# Design review: a minibinder against a VHS domain-containing protein

The target is a VHS domain-containing protein from Euteleostomi.

Target sequence: MEFLMGNPFSTPVGQRIERATSSSLPSEDWEVNMEICDIINSSEEGPKDSLRAIKKRIVGNKNFKEVMLTLTVLETCVKNCGYRFHILVTTRDFIEGVLVRSIIPRNNPPQILHDRVLGIIQVRRGSRE

Starting binder: MKEIIKILRRIVIFFMRLLAEEAIEEGEEAKKELKRFLEDLIQAIEEAMEDIESGDPVYDELEKFKDELEEIKREVEEN

This is the structural model for those sequences.
Amino acid sequence: MEFLMGNPFSTPVGQRIERATSSSLPSEDWEVNMEICDIINSSEEGPKDSLRAIKKRIVGNKNFKEVMLTLTVLETCVKNCGYRFHILVTTRDFIEGVLVRSIIPRNNPPQILHDRVLGIIQVRRGSRE
Amino acid sequence: MKEIIKILRRIVIFFMRLLAEEAIEEGEEAKKELKRFLEDLIQAIEEAMEDIESGDPVYDELEKFKDELEEIKREVEEN
Repeated sequence: MEFLMGNPFSTPVGQRIERATSSSLPSEDWEVNMEICDIINSSEEGPKDSLRAIKKRIVGNKNFKEVMLTLTVLETCVKNCGYRFHILVTTRDFIEGVLVRSIIPRNNPPQILHDRVLGIIQVRRGSRE
Repeated sequence: MKEIIKILRRIVIFFMRLLAEEAIEEGEEAKKELKRFLEDLIQAIEEAMEDIESGDPVYDELEKFKDELEEIKREVEEN
């Protein structure tokens, strides 16, 4: 297997994720999706490597088919993989940052983020102005 | 976009149910942290819904997503 520095698709599991999420697929490739789960469960680096590849396929990706196929891979892995994978994907940064806020469309700034920014602004104004 | 949100909802709800089971077993500090996380997710979805007309199928899927998150939040609060 080739190692490219910082390329999440160059690892064993990353190569399968890239193939399983290609927009050229006619439909989900469940055999490859189960191979991905097997690699995650059987290798030390599989969980971390799979997460990097999944993030690359989701964040900033305008190809909705690739995103849908990636979510299918993720769902399969969540249902079939153990604790080492679970702890990586159940973080706020992943669930909120990568999944919810990256995929759900927004035309205006979120009210929650605006309220947090206002709190910061009040502290700065109180100490300076 | 409706179909992407359906898959995303299934995944996130699965995660939140797993975290809720763990938080209920671990105790009040874990439950409080998970409640805040759920509230942040619910708020993000509510913001997106304000930009979408209520007759849009995407709005309907987001509403289901929000309702299921609120159900999990109530379960954590009650247990």

Every structure and binding outcome here comes from prediction, and none has been measured.

## The face around target Leu71 and Glu75

In the variant combining p.Met1Phe, p.Ile11Asn and p.Asp51Tyr, the predicted interaction with the target is greatly weakened relative to its parent, the starting binder. No reliable bound arrangement emerges. In the parent, binder Met1 rests on target Phe64 and Pro105, binder Ile11 lies against target Leu71, Leu74 and Glu75, and binder Asp51 grazes a target loop. A polar asparagine facing two leucines is a plausible cause, although the three mutations cannot be separated.

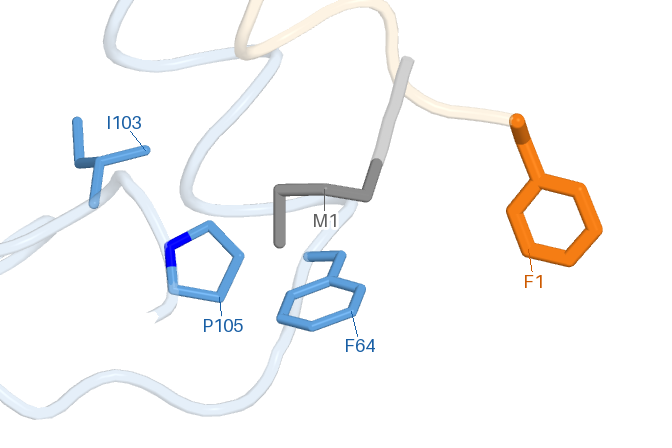
The p.Met1Phe site, with the variant overlaid on the parent's pose, shows the old side chain in gray, the new one in orange and target Phe64, Ile103 and Pro105 in blue. The close-ups each come from a single predicted structure, whose polar contacts are dashed; the text follows the consensus of the predictions, so the two can differ.

With p.Ile11Glu, p.Arg36Tyr and p.Phe37Thr, the binder's modelled hold on the target loosens sharply. Again the complex cannot be placed with confidence. Glutamate at binder position 11 would bury a charge beside the target's leucines and its acidic Glu75. Threonine at binder position 37 removes the ring that covered target Arg92 and Ile95, whereas binder Arg36 had little contact to lose. Either of the first two effects could be costly.

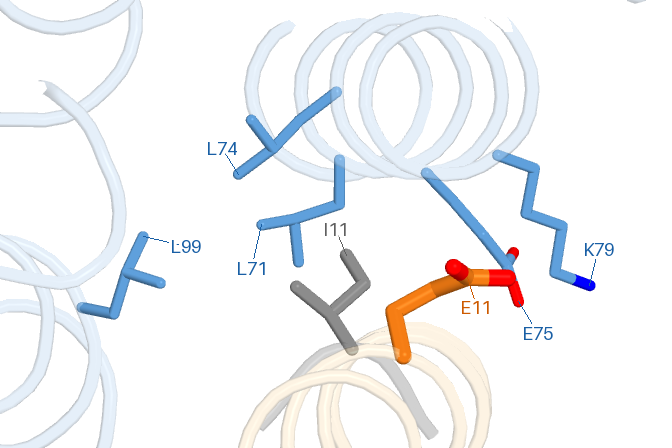
Overlaid on the parent's pose, p.Ile11Glu appears with target Leu71, Leu74, Glu75, Lys79 and Leu99.

## The edges near target Thr90, Asn107 and Met68

All told, the p.Leu18Met variant is predicted to bind the target much as the parent does. Leu18, on the binder's first helix, has no consistent partner, and methionine only just reaches target Thr90. Binder Val12 also picks up target Leu99, but these additions seem too small to matter, and the parent stays.

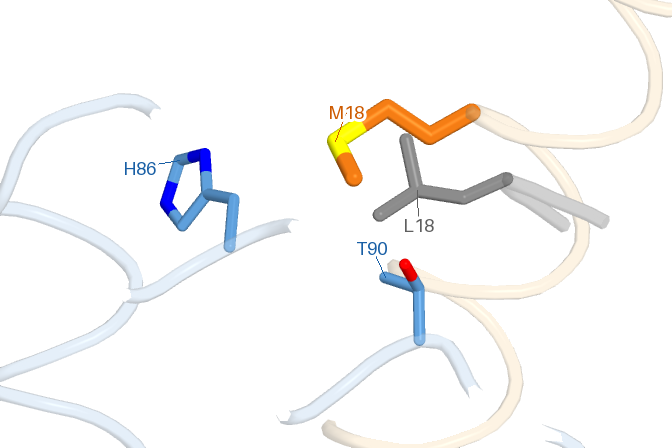
The p.Leu18Met site is shown with target His86 and Thr90.

Set against the parent for predicted binding, p.Asp51Asn is a tie. On the binder's second helix, Asp51 skims target Arg106, Asn107 and Asn108, while asparagine skims only the last of these. Removing the charge from so marginal a contact appears to do little, and the variant is not kept.

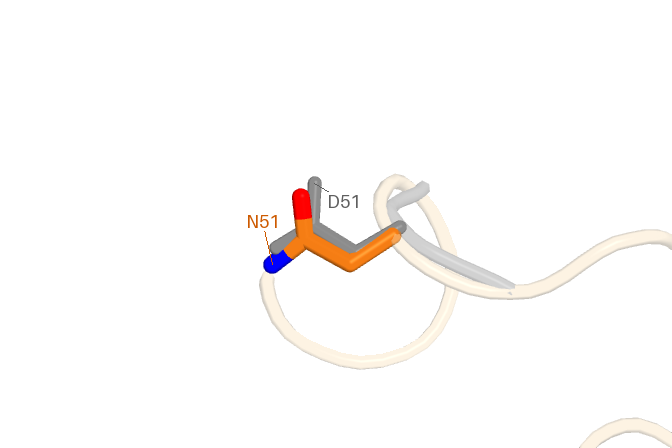
The p.Asp51Asn site is shown with the parent overlaid on the new pose and no target residue near enough to draw.

Carrying p.Ile7Leu, p.Leu18Met and p.Asp51Asn together, the design is expected to be a stronger binder than the parent. Binder Leu7 meets target Met68 and Leu71, just as isoleucine did. Binder Met18 brushes target Thr90 and binder Asn51 settles against target Asn107, while binder Ile11 loses target Leu74. Two of these mutations were neutral alone, so the gain may reflect leucine's different branching or the combination. All three are carried forward in the new parent.

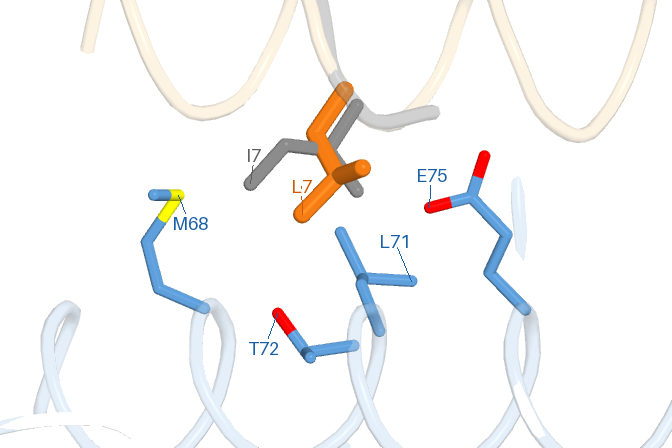
The p.Ile7Leu site is shown with target Met68, Leu71, Thr72 and Glu75.

## The stretch from target Arg92 to Ile104

In the variant with p.Leu8Met, p.Asp40Glu and p.Leu41Glu, the computed interaction is much weakened. The binder shifts on the target. Its Met8 keeps leucine's contacts with target Leu99, Ile103 and Ile104 and adds target Val100, but its Glu40 fails to keep the salt bridge to target Arg92. Binder Glu41 loses target Val100 and puts a negative charge beside target Glu96, and binder Ala44 and Glu47 both leave target Arg101. Charge repulsion along the second helix is a reasonable suspect, though it is not tested alone.

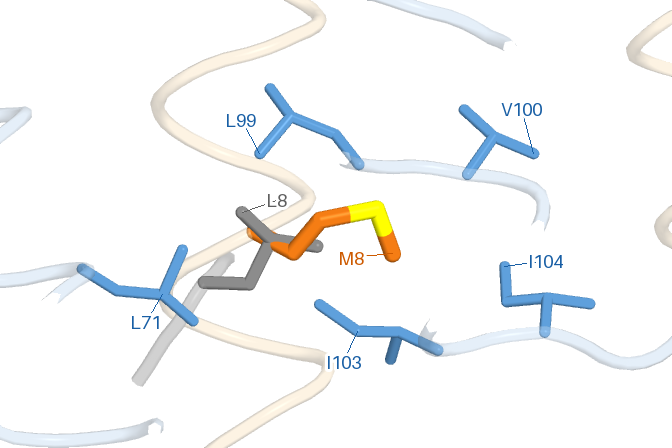
The p.Leu8Met site is shown with target Leu71, Leu99, Val100, Ile103 and Ile104.

With p.Ser54Pro, the predicted hold on the target is essentially unchanged. Neither residue makes a lasting target contact from this binder loop, which apparently tolerates proline's restricted backbone. Binder Ile11 regains target Leu74 without evident benefit, and the parent is retained.

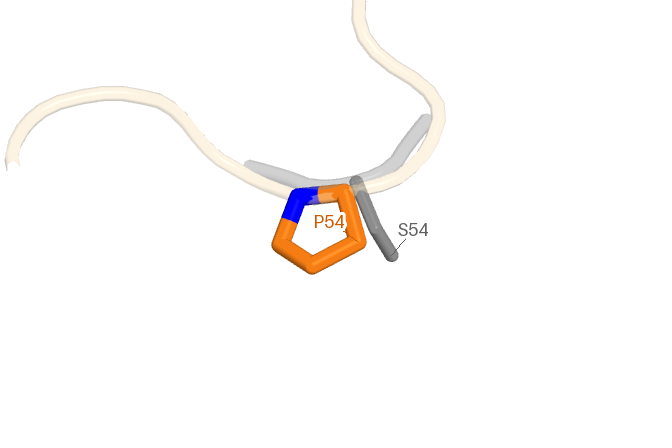
The p.Ser54Pro site is shown with the parent overlaid on the new pose and no target residue within drawing range.

Overall, the variant with p.Leu8Ala, p.Leu62Met and p.Phe65Met is predicted to bind more weakly. Binder Ala8 scarcely reaches the hydrophobic patch that leucine covered. On the binder's third helix, Met62 stays against target Ile104, but Met65 loses the contact that phenylalanine made there. Thinner coverage of this patch probably explains the decline, with each mutation's share unknown.

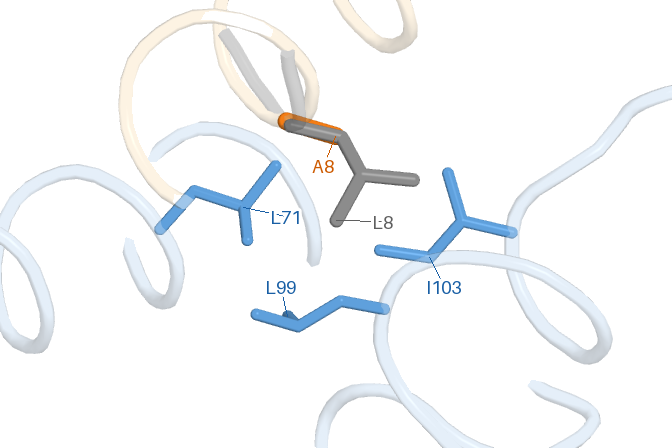
With the parent overlaid on the new pose, p.Leu8Ala appears beside target Leu71, Leu99 and Ile103.

Comparing p.Glu3Leu, p.Ile45Val and p.Glu47Arg together with the parent, the advantage in predicted binding goes to the parent. Binder position 3 still meets target Met68, and binder position 45 still only grazes target Ile104. The clearest change is the charge reversal at binder position 47, which removes a salt bridge to target Arg101 and may account for some of the loss. Binder Ala44 also leaves that arginine, and binder Leu62 leaves target Ile104.

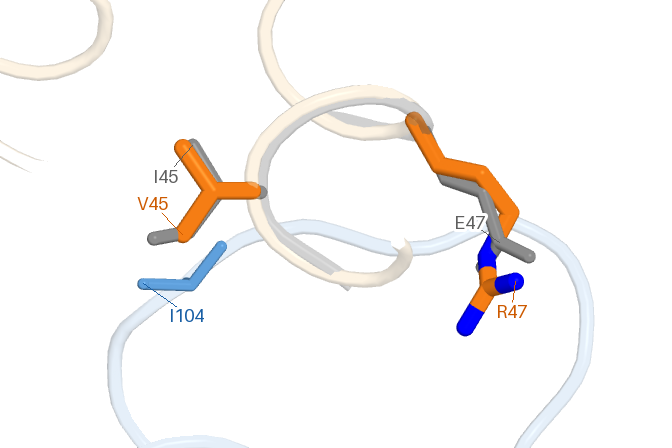
The p.Glu47Arg and p.Ile45Val sites are shown with target Ile104 and the parent overlaid on the new pose.

## The surface between target Val78 and Leu99

Carrying p.Arg10Leu, p.Phe15Tyr and p.Ala44Gly, the design is expected to be a far weaker binder than the parent. It has no dependable pose, so only the parent's contacts offer clues. Binder Arg10 formed a salt bridge with target Glu75, which leucine cannot do. Binder Phe15 sat among target Val78, Val89, Thr90, Ile95 and Leu99, where an added hydroxyl may be hard to bury. Glycine at binder position 44 removes the methyl group that met target Arg101 and tends to destabilize helices.

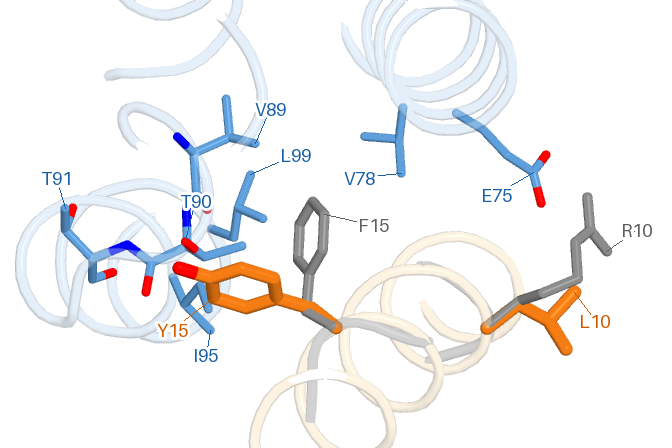
Overlaid on the parent's pose, p.Phe15Tyr and p.Arg10Leu appear with target Glu75, Val78, Val89, Thr90, Ile95 and Leu99.

In the variant with p.Leu8Phe, p.Arg36Lys and p.Phe37Leu, the modelled interaction is severely weakened. The binder's placement becomes uncertain even though each mutation preserves charge or hydrophobicity. A rigid ring at binder position 8 may crowd target Leu99, Ile103 and Ile104, or leucine at binder position 37 may cover target Arg92 and Ile95 less well. Both readings suggest that shape matters as well as chemical class.

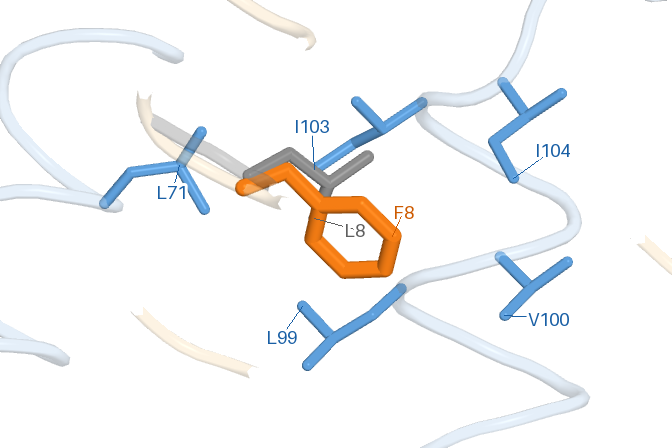
The p.Leu8Phe site is shown with target Leu71, Leu99, Val100, Ile103 and Ile104.

With p.Phe15Leu, the binder's predicted hold on the target tightens. Leucine keeps target Val78 and Ile95 while giving up target Val89, Thr90 and Leu99. Meanwhile, binder Ile11 regains target Leu74 and binder Met18 comes to rest on target His86. The smaller side chain may let the first helix seat more comfortably, despite touching less of the target itself. This gain belongs to a single mutation, and the variant becomes the parent.

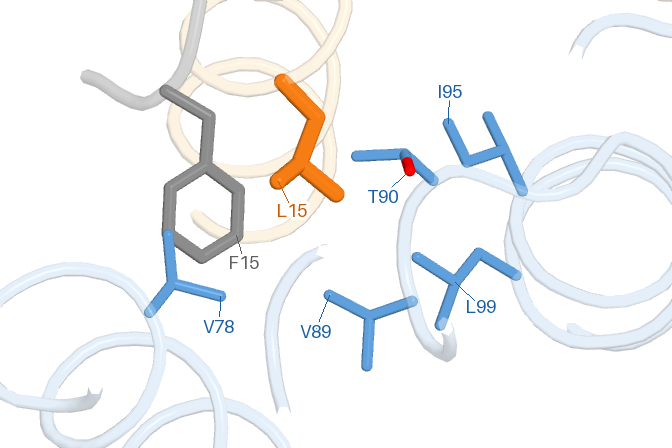
The p.Phe15Leu site is shown with target Val78, Val89, Thr90, Ile95 and Leu99.

## The rim at target Phe64, Arg101 and Ile104

All told, the p.Ile4Met variant is computed to bind about as strongly as the parent. Near the start of the binder's first helix, methionine keeps target Phe64, Val67 and Met68 and extends to target Ile103. Binder Asn51 also gains a hydrogen bond to target Asn107. However, binder Met1 loses target Phe64, and binder Glu3 and Leu7 lose target Met68. The gains and losses may cancel, and isoleucine stays.

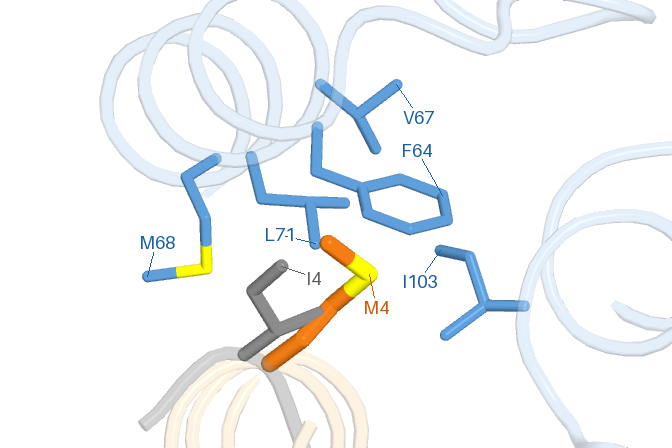
The p.Ile4Met site is shown with target Phe64, Val67, Met68, Leu71 and Ile103.

Between p.Ala44Leu and the parent, predicted binding is a draw. The larger side chain on the binder's second helix adds target Glu96 and Val100 to its contact with target Arg101. In exchange, binder Glu47 loses its salt bridge, binder Leu41 loses target Ile95, and binder Val12 loses target Leu99. The extra bulk seems merely to redistribute contacts and is not adopted.

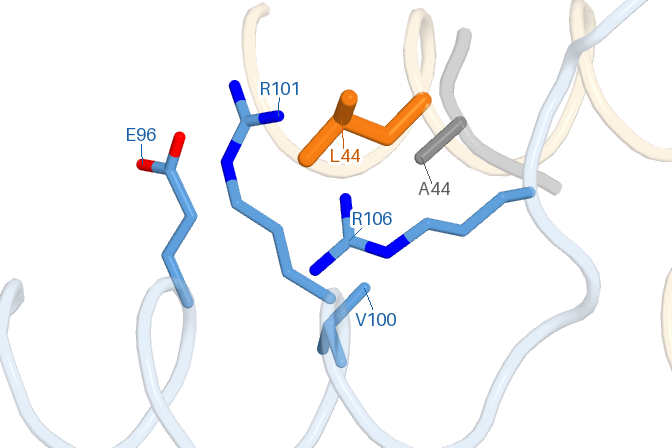
The p.Ala44Leu site is shown with target Glu96, Val100, Arg101 and Arg106.

Carrying p.Arg36Ser, p.Ile45Met and p.Glu78Asn, the binder is expected to bind much like the parent. Binder Met45 makes fuller contact with target Ile104 than isoleucine did, binder Ser36 remains at the fringe of target Arg92, and binder position 78 has no stable partner either way. Elsewhere, binder Ala48 gains target Pro105, while binder Met1, Val12 and Met16 shed contacts. This looks like another even trade, and the parent stands.

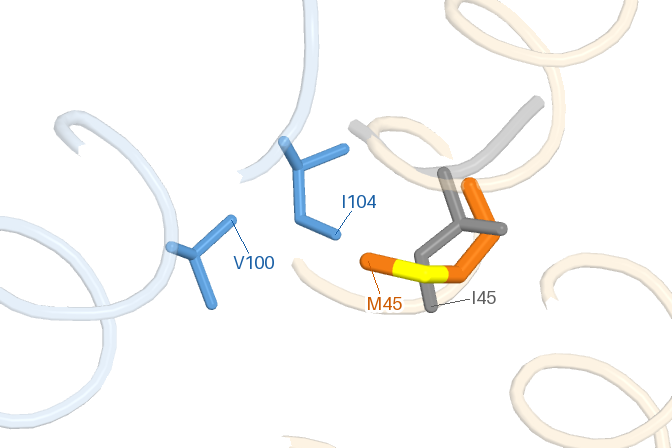
The p.Ile45Met site is shown with target Val100 and Ile104.

In the variant with p.Ile5Met, p.Met16Leu and p.Ile45Val, the predicted interaction is greatly weakened. Binder Ile5 lay against target Ile104, whereas methionine only brushes target Ile103. Binder Leu16 loses methionine's contact with target Ile95, and binder position 45 remains marginal. The whole binder moves, separating its Leu8 from target Ile104, its Val12 from target Ile95 and its Asp40 from target Arg92. Binder positions 5 and 16 may help align the first helix, but neither is tested alone.

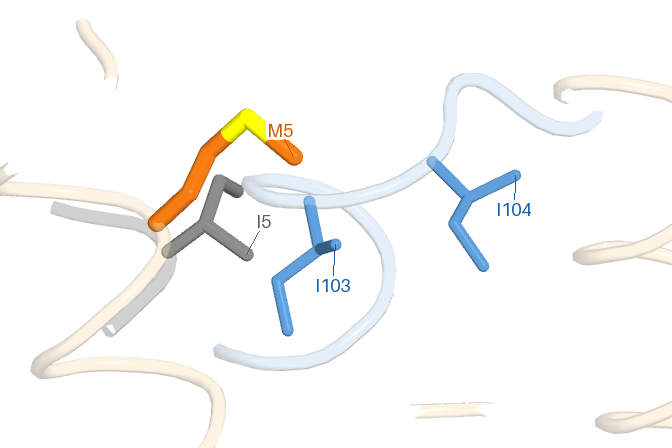
The p.Ile5Met site is shown with target Ile103 and Ile104.

## Along the binder's first helix

With p.Ile11Tyr, p.Glu33Met and p.Phe65Tyr, the modelled hold on the target loosens drastically. No trustworthy pose remains. Tyrosine may be too large for the space that binder Ile11 occupies against target Leu71, Leu74 and Glu75. Binder Glu33 only skirted target Arg92, but binder Phe65 leaned on target Ile104, so a new hydroxyl there could also contribute.

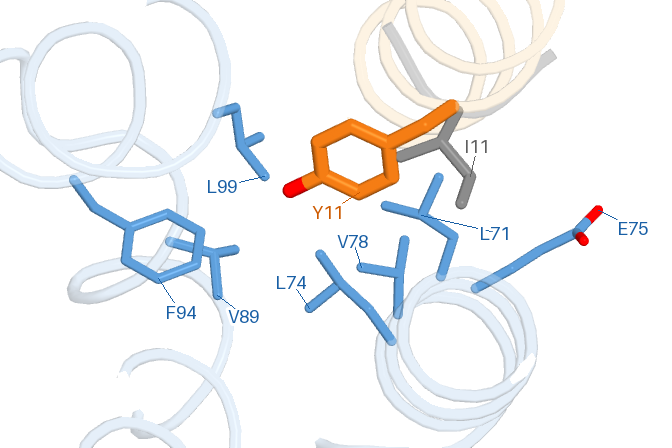
Overlaid on the parent's pose, p.Ile11Tyr appears with target Leu71, Leu74, Glu75, Val78, Val89, Phe94 and Leu99.

On balance, the p.Leu19Phe variant is predicted to bind far more weakly than the parent. Binder Phe19 keeps leucine's contact with target Thr90 and adds target Ile121, so the contacts do not explain the result. The ring may be awkward to accommodate near the end of the target chain, but that is conjecture.

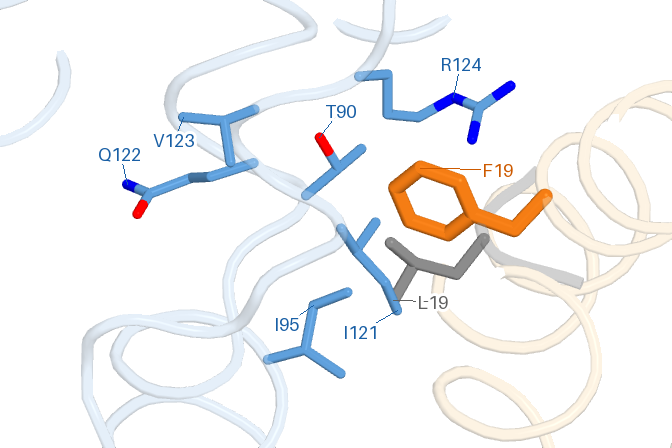
The p.Leu19Phe site is shown with target Thr90, Ile95, Ile121, Gln122, Val123 and Arg124.

Set against the parent, the reversion p.Leu7Ile ties in predicted binding. Isoleucine keeps target Leu71 and loses target Met68, while binder Leu15 gains target Val89 and binder Asn51 gains target Asn107. Leucine is retained, but it seems dispensable in this background, which cautions against crediting it alone for the earlier three-mutation gain.

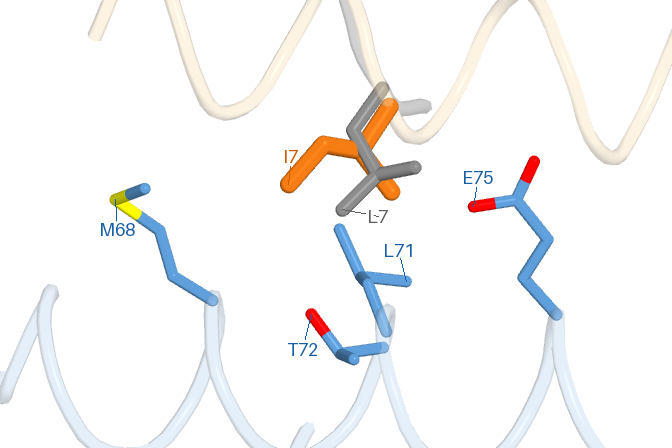
The p.Leu7Ile site is shown with target Met68, Leu71, Thr72 and Glu75.

## The interface as a whole

The best design carries p.Ile7Leu, p.Phe15Leu, p.Leu18Met and p.Asp51Asn. It is predicted to bind far better than the starting binder, with a confidently modelled interface.

Final binder: MKEIIKLLRRIVIFLMRMLAEEAIEEGEEAKKELKRFLEDLIQAIEEAMENIESGDPVYDELEKFKDELEEIKREVEEN

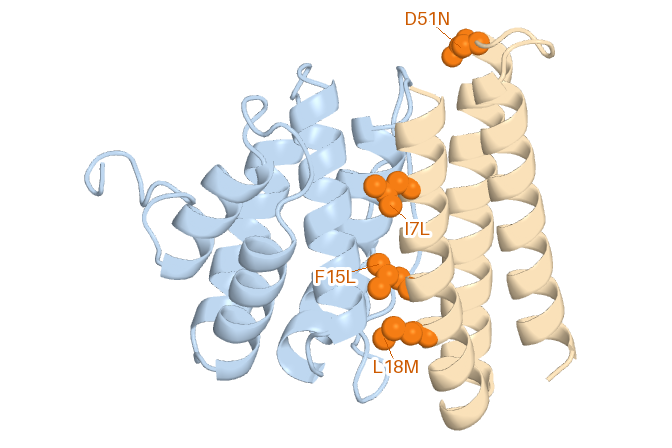
The final complex is shown with the target in pale blue, the binder in pale orange and side chains that differ from the start as orange spheres.

The predictions favor a first helix lined with medium-sized aliphatic side chains. Binder Leu8 covers target Leu99, Ile103 and Ile104, binder Ile11 meets target Leu71 and Leu74, binder Leu15 lies on target Val78 and Ile95, and binder Leu19 rests on target Thr90. The firmest evidence is at binder positions 15 and 19, where single mutations both favor leucine over phenylalanine. Every replacement of binder Leu8 or Ile11 fares worse, though always alongside other mutations.

Around this core, the favored design keeps hydrophobic support from binder Met16, Phe37 and Leu41 on target Ile95, and from binder Ile5, Leu62 and Phe65 on target Ile104. It pairs binder Arg10, Asp40 and Glu47 with target Glu75, Arg92 and Arg101, respectively, although the last salt bridge can be traded for other contacts. Binder positions 4, 7 and 44 accept the alternative hydrophobic residues tried singly.

The predictions argue against an aromatic ring at binder position 15 or 19. More tentatively, they disfavor polar or bulky residues at binder position 11, large changes of size at binder position 8, and added like charges facing target Glu96 or Arg101. They favor side chains that fit the existing arrangement, and extra contacts alone do not reliably improve predicted binding.